The target is a bacterial protein containing a DUF1851 domain, and the sequence used here may cover only that domain. Its binding site combines a helix with neighbouring strands and loops. Every structure and effect on binding below was computed, and none was measured.

The target sequence: MGITLQAFVDTFEPGLRLRRADPGKIAQYQPYLPDSLLELWRQHGFGVYGDGLIQIVDPDDYRDNLWDWLMRDEDMSRLPIAISAFGDIFYYRKLSDAGDEDVCYLDPHTSEGGVLVWSLTQFFNEWCCNQDVRSDFFRQAQFEKTVKGAGILHEGQMYFFVPALRLGGGLVTNIERGAAAPHLHFLLELTQQV

The starting design, a 92-residue minibinder: MSVFEKLSKKSSIVSQMLYYFAFIVSLIEDEKEREKLIEEAEKISDEEDEIKGLEKLIKEAKEAVKKHPELKKILEALIEWIEAQKEELKSQ

Folding the sequences together gives this model.
Amino acid sequence: MGITLQAFVDTFEPGLRLRRADPGKIAQYQPYLPDSLLELWRQHGFGVYGDGLIQIVDPDDYRDNLWDWLMRDEDMSRLPIAISAFGDIFYYRKLSDAGDEDVCYLDPHTSEGGVLVWSLTQFFNEWCCNQDVRSDFFRQAQFEKTVKGAGILHEGQMYFFVPALRLGGGLVTNIERGAAAPHLHFLLELTQQV
Amino acid sequence: MSVFEKLSKKSSIVSQMLYYFAFIVSLIEDEKEREKLIEEAEKISDEEDEIKGLEKLIKEAKEAVKKHPELKKILEALIEWIEAQKEELKSQ
């Protein structure tokens, strides 16, 4: 018997070193996140999925980044749930107590964002699993080349560009891997200068 | 060839991090101060020991924070990122 987000897990193979959420983490986020995501955290956990094409993140590690990018103070109605290999931040919005919700993205390279789908289940089981989305939004071909040149992502890492994409970068030979949260914070500060 | 072109074409992580330091330095209004800091960055780019190079860059960036409080936020973000990258190298 599978989990609610089983289609996502079938498409994005769980990594070997996932960190399952303990009961304290589940209790911390139970008021703010759908049961289906908490089920994924319990059964599989945080970390690398699909060889690092996406990571399921502990919101504690990225929510300050997200709120700063959105120019907000603490806002538990907006929580990061995943990042892409190149640093897109996917976040969940609780829009009402009646179950209204959506999933948004933030592109740290352009500062663009928006609504992707109107449910967390749709995001993981349909949008992420769509072949055109994986090819284009997740940049599957570039990801595969980057793995060969810069190595496999570990949990909490992303690929970063030198120069940054905002500054005209994008060549595979100029891509490295490193700590995602500090780099995302640096990219935010870079936007204030350019 | 500008310092930016030189640093962006080097494969070492130190030179790549120095690219961003040089970008931040380019925001300083005082030309003599910019030239001084770029010279220091170029010396660091010659360091063959990557961890030692990152440590030198962190020291330079911390001194720049003291002199240029208008750039404090971006310099501190750079320092935090370089520290994290240095720790990644140590674990290899």

The binder's helix 2 lay across the target's F160, V162 and P163, while its helix 5 followed the target helix running from P182 to Q193. Each mutant was built on the running best and compared with it.

## Mutant 1: A84→V and E88→K

Following A84→V and E88→K in helix 5, the complex showed greatly impaired predicted binding. V84 kept alanine's contact with the target's P182 and added A179. K88 only grazed the target's Q157, to which glutamate had hydrogen-bonded. The lost bond or valine's poorer fit in a helix could have been responsible.

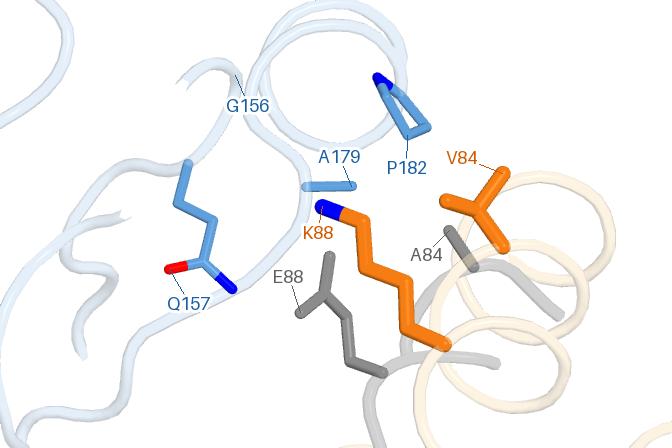
E88→K and A84→V near the target's Q157, A179 and P182, with old side chains gray, new ones orange and target residues blue. Only one of the repeated predictions is pictured each time, with dashes for its possible hydrogen bonds; the discussion ignores those that don't recur across predictions.

## Mutant 2: K73→N and A77→M

If K73→N and A77→M were made in helix 5, binding would probably be severely compromised. K73 had skimmed the target's E189, and A77 had nestled against F186 and E189. Methionine may have been too large for that spot, but the mutant could not be placed reliably, so this is only a guess.

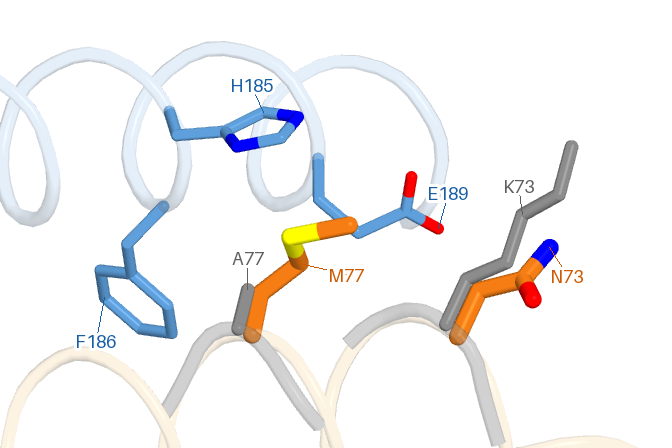
A77→M and K73→N near the target's H185, F186 and E189.

## Mutant 3: Y19→R and E80→M

Y19→R with E80→M gave a much worse predicted binder. In helix 2, Y19 had covered the target's V162 and P163, while arginine retained only V162. In helix 5, M80 could not reproduce glutamate's hydrogen bond to the target's H185. A charge on a nonpolar patch and a missing bond were both plausible costs.

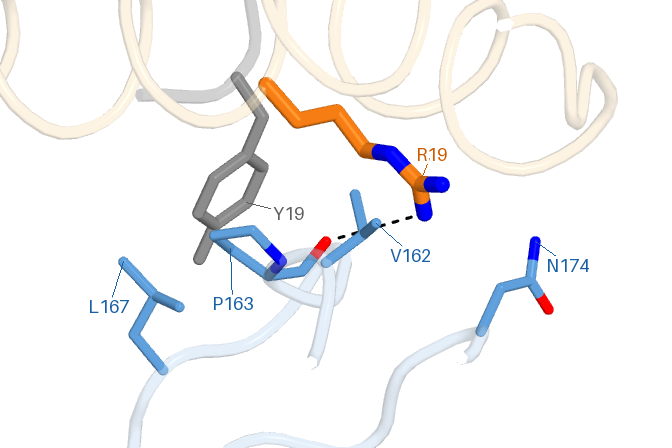
Y19→R near the target's V162, P163 and L167.

## Mutant 4: Q85→E and E88→W

After Q85→E and E88→W in helix 5, predicted binding improved greatly. Q85 had touched the target's F160 and hydrogen-bonded to the R177 backbone, whereas E85 lay against G178 and bonded to the A179 backbone. W88 traded glutamate's bond to Q157 for contact with the target's H154.

A carboxylate suits a backbone NH, and tryptophan offers a broad surface to bury, so either could have helped. This mutant became the running best.

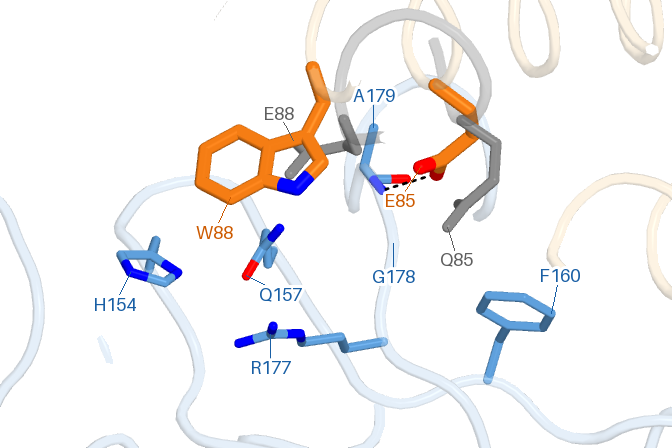
Q85→E and E88→W near the target's H154, Q157, R177, G178 and A179.

## Mutant 5: Y19→F

With Y19→F, binding would probably be weaker. Phenylalanine lacks only tyrosine's hydroxyl, and it met the same target residues, V162 and P163. The contacts did not explain the loss.

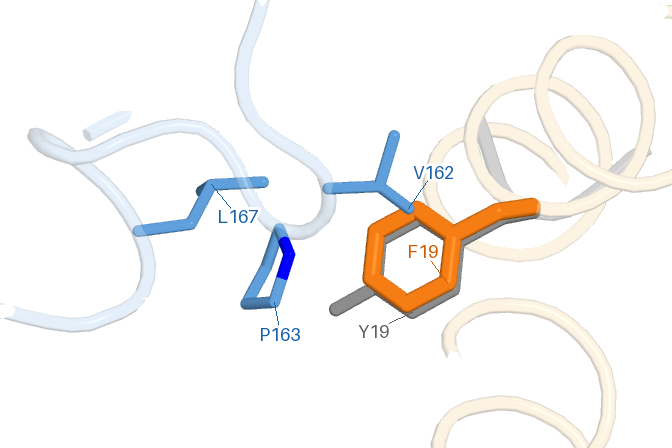
Y19→F near the target's V162, P163 and L167.

## Mutant 6: Y19→V and A77→T

Y19→V with A77→T made for a worse predicted binder. V19 still reached the target's V162 and P163, and T77 added H185 to alanine's contacts with F186 and E189. Both new residues branch close to the backbone, which helices tend to disfavor, but their effects could not be separated.

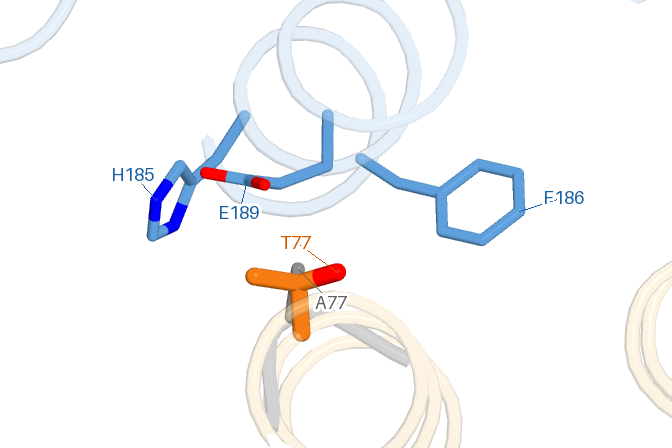
A77→T near the target's H185, F186 and E189.

## Mutant 7: W81→F

Following W81→F in helix 5, modelled binding fell sharply. Tryptophan had spanned the target's F160, P182, H183 and F186, and phenylalanine no longer reached F186. The binder's Y20 also lost its hydrogen bond to the target's A164 backbone. The larger ring system seemed necessary to bridge the target's strand and helix.

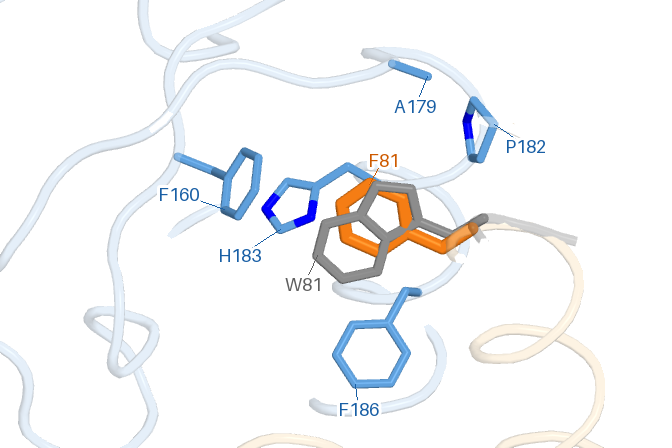
W81→F near the target's F160, P182, H183 and F186.

## Mutant 8: S8→A and S11→K

If S8→A in helix 1 and S11→K in the following loop were made, binding would probably improve. Both serines had been at the fringe of the interface. K11 formed a hydrogen bond with the target's N174 and a salt bridge with E176, while the A8 backbone also bonded to N174.

Lysine's reach and charge suited this polar strand, although neither mutation was tested alone. Both were carried forward in the new running best.

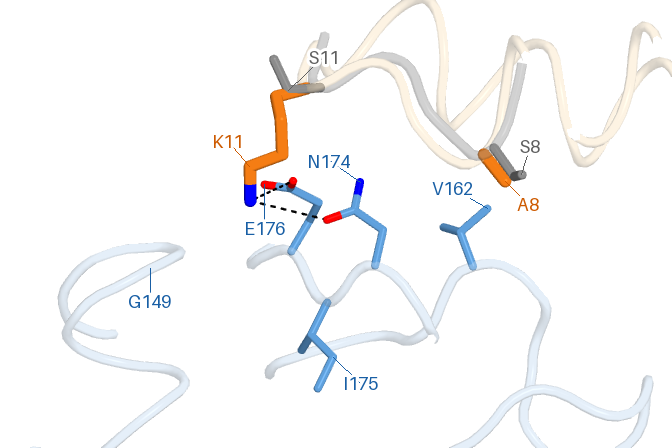
S11→K and S8→A near the target's V162, N174 and E176.

## Mutant 9: K73→R and I74→V

K73→R with I74→V in helix 5 brought essentially no change in predicted binding. R73 turned lysine's faint contact with the target's E189 into a salt bridge, and V74 kept isoleucine's contacts with F186, E189, L190 and Q193. The bridge may have been too exposed to add much, or offset by the smaller valine. The running best stayed as it was.

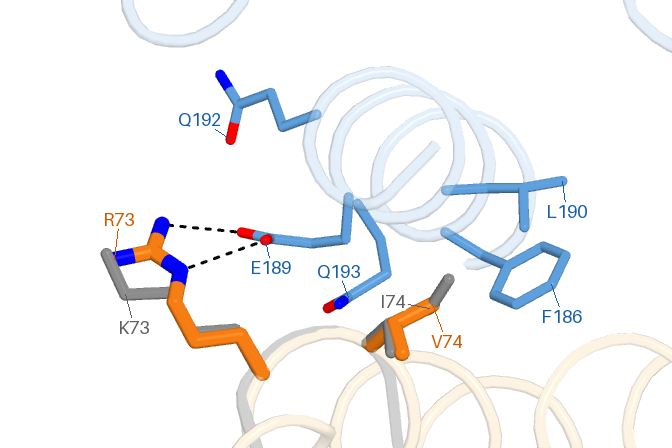
I74→V and K73→R near the target's F186, E189, L190 and Q193.

## Mutant 10: L27→K

After L27→K in helix 2, the complex showed impaired predicted binding. Leucine had rested against the target's Q193, but lysine found no lasting partner, and the binder's M17 slipped away from the target's F160. A flexible, charged chain probably covered this edge less well than a nonpolar one.

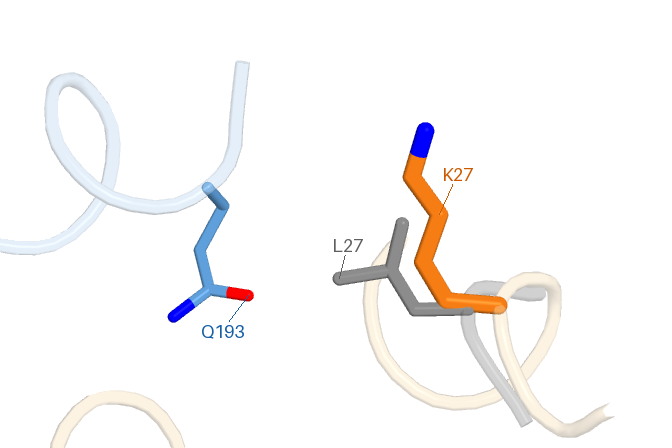
L27→K near the target's Q193.

## Mutant 11: K11→S and Y20→W

With K11→S and Y20→W, binding would probably be badly compromised. S11 hydrogen-bonded to the target's E176 but gave up the salt bridge and the bond to N174. In helix 2, W20 lost tyrosine's bonds to the target's F161 and A164 backbones while spreading onto P163, L167 and L190.

The binder's Q16 and M17 both left the target's F160. The bulkier ring may have displaced the helix, though losing the lysine could also have mattered.

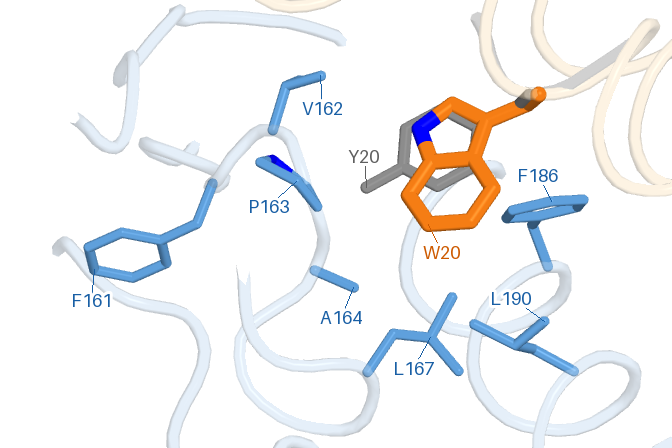
Y20→W near the target's F161, P163, A164, L167, F186 and L190.

## Mutant 12: Q16→A

Q16→A in helix 2 gave a better predicted binder. Glutamine had touched the target's F160, V162 and E176, while alanine touched only F160. Meanwhile, the backbone of the binder's S12 gained a hydrogen bond to E176. A small, helix-friendly residue may have let the neighbouring loop settle against the target. This became the running best.

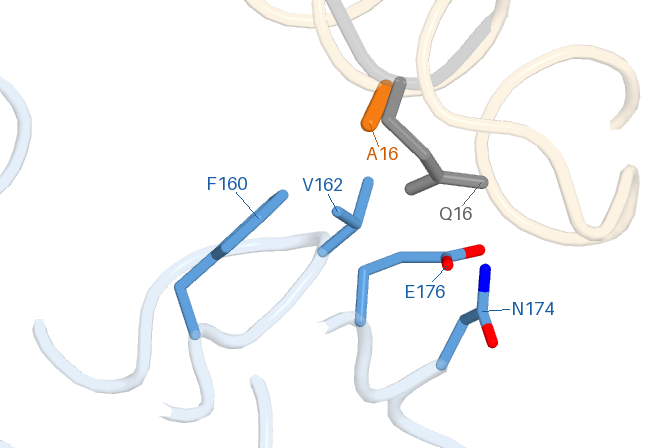
Q16→A near the target's F160, V162 and E176.

## Mutant 13: K10→Q and Y20→N

Following K10→Q and Y20→N, predicted binding was about the same. Loop residue 10 bonded to the target's N174 through its backbone, which glutamine did just as lysine had. N20 kept contact with the target's F186 but lost tyrosine's bonds to F161 and A164, suggesting that they were dispensable here. Neither mutation was kept.

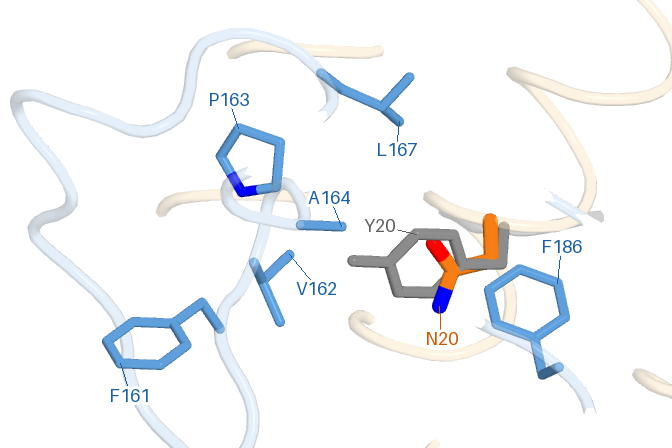
Y20→N near the target's F161, A164 and F186.

## Mutant 14: E80→D

If E80→D were made, binding would probably be largely untouched. By now, E80 only brushed the target's P182 and H185, and the shorter aspartate brushed only P182. With the charge preserved, there was apparently little to lose. The running best kept E80.

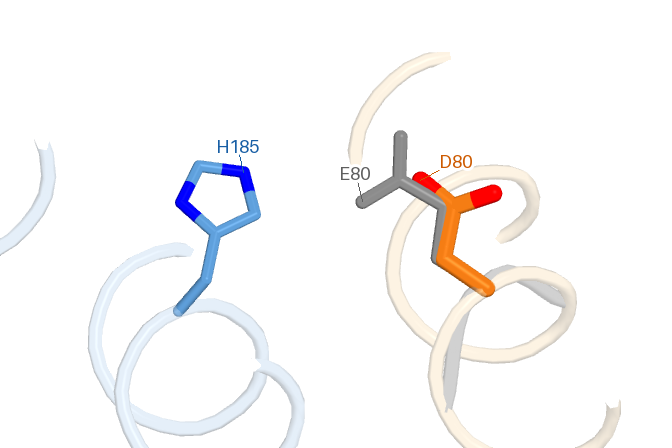
E80→D near the target's H185.

## Mutant 15: Y19→I and E85→L

Y19→I with E85→L produced no real change in predicted binding. I19 kept the contacts with the target's V162 and P163. L85 lost glutamate's bond to the A179 backbone and made only slight contact nearby, while the binder's F4 gained contact with the target's P163, and its A8 and K11 with T173.

Those gains may have masked losses, but neither Y19 nor E85 appeared indispensable. The running best was unchanged.

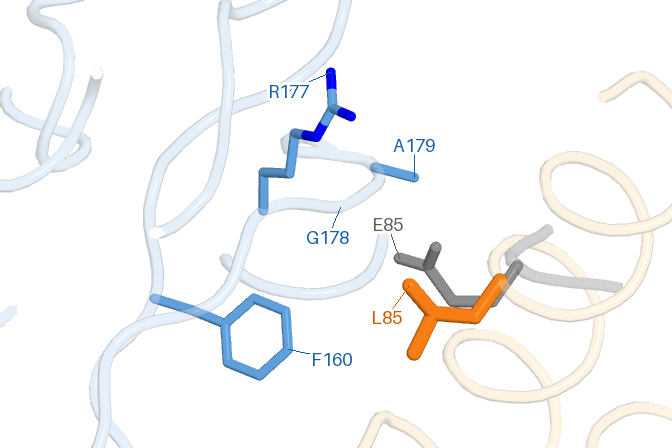
E85→L near the target's F160, R177, G178 and A179.

## Mutant 16: A16→F and Y20→L

After A16→F and Y20→L in helix 2, predicted binding dropped steeply. F16 added the target's V162 to alanine's contact with F160, but the binder's K11 and S12 lost their hydrogen bonds to N174 and E176. L20 kept F186 and lost tyrosine's backbone bonds. Since N20 had shed those same bonds at no net cost, crowding at position 16 was a reasonable suspect, though it was not isolated.

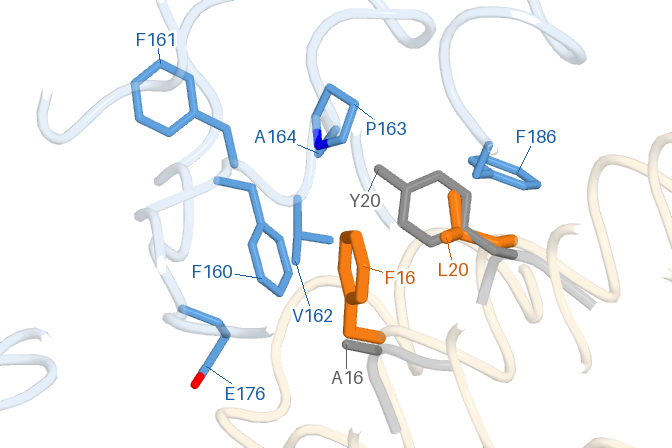
Y20→L and A16→F near the target's F160, F161, V162, A164, E176 and F186.

## The final design

The best design overall was mutant 12, carrying S8→A, S11→K, Q16→A, Q85→E and E88→W. Its interface was modelled with confidence, and it was predicted to bind far better than the starting design.

The final sequence: MSVFEKLAKKKSIVSAMLYYFAFIVSLIEDEKEREKLIEEAEKISDEEDEIKGLEKLIKEAKEAVKKHPELKKILEALIEWIEAEKEWLKSQ

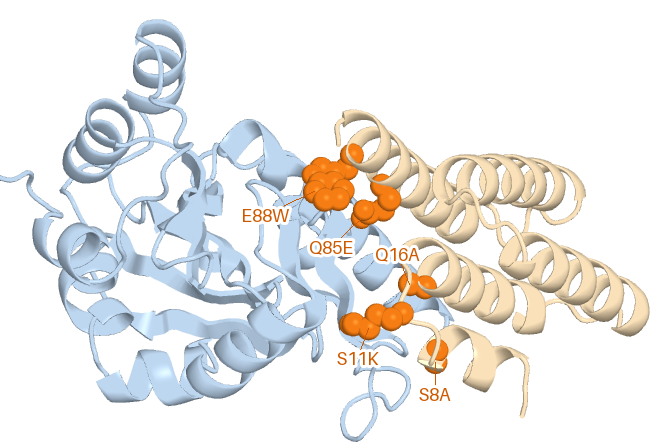
The whole final complex, with the target pale blue, the binder pale orange and side chains that differ from the start as orange spheres.

## What this target wants

The predictions favored a nonpolar core over the target's F160 and F186. The binder's W81 bridged the two, with I13, A16 and M17 on F160 and I74, A77 and L78 on F186. F23 and L27 extended this surface toward the target's L190 and Q193. Tryptophan was preferred at 81, alanine at 16 and leucine at 27.

At the edges, the predictions favored A8 with K11 beside the target's N174 and E176, and E85 with W88 near its A179 and H154. Tyrosine was the safest choice at binder positions 19 and 20, although isoleucine at 19 and asparagine at 20 were tolerated in paired mutants.

The clearest things to avoid were phenylalanine at 19 or 81 and lysine at 27. Larger residues at 16, 77 and 84, and tryptophan or leucine at 20, appeared only in poorer paired mutants and deserve caution. Extra contacts alone did not ensure better predicted binding, and the single mutation that helped on its own made a side chain smaller.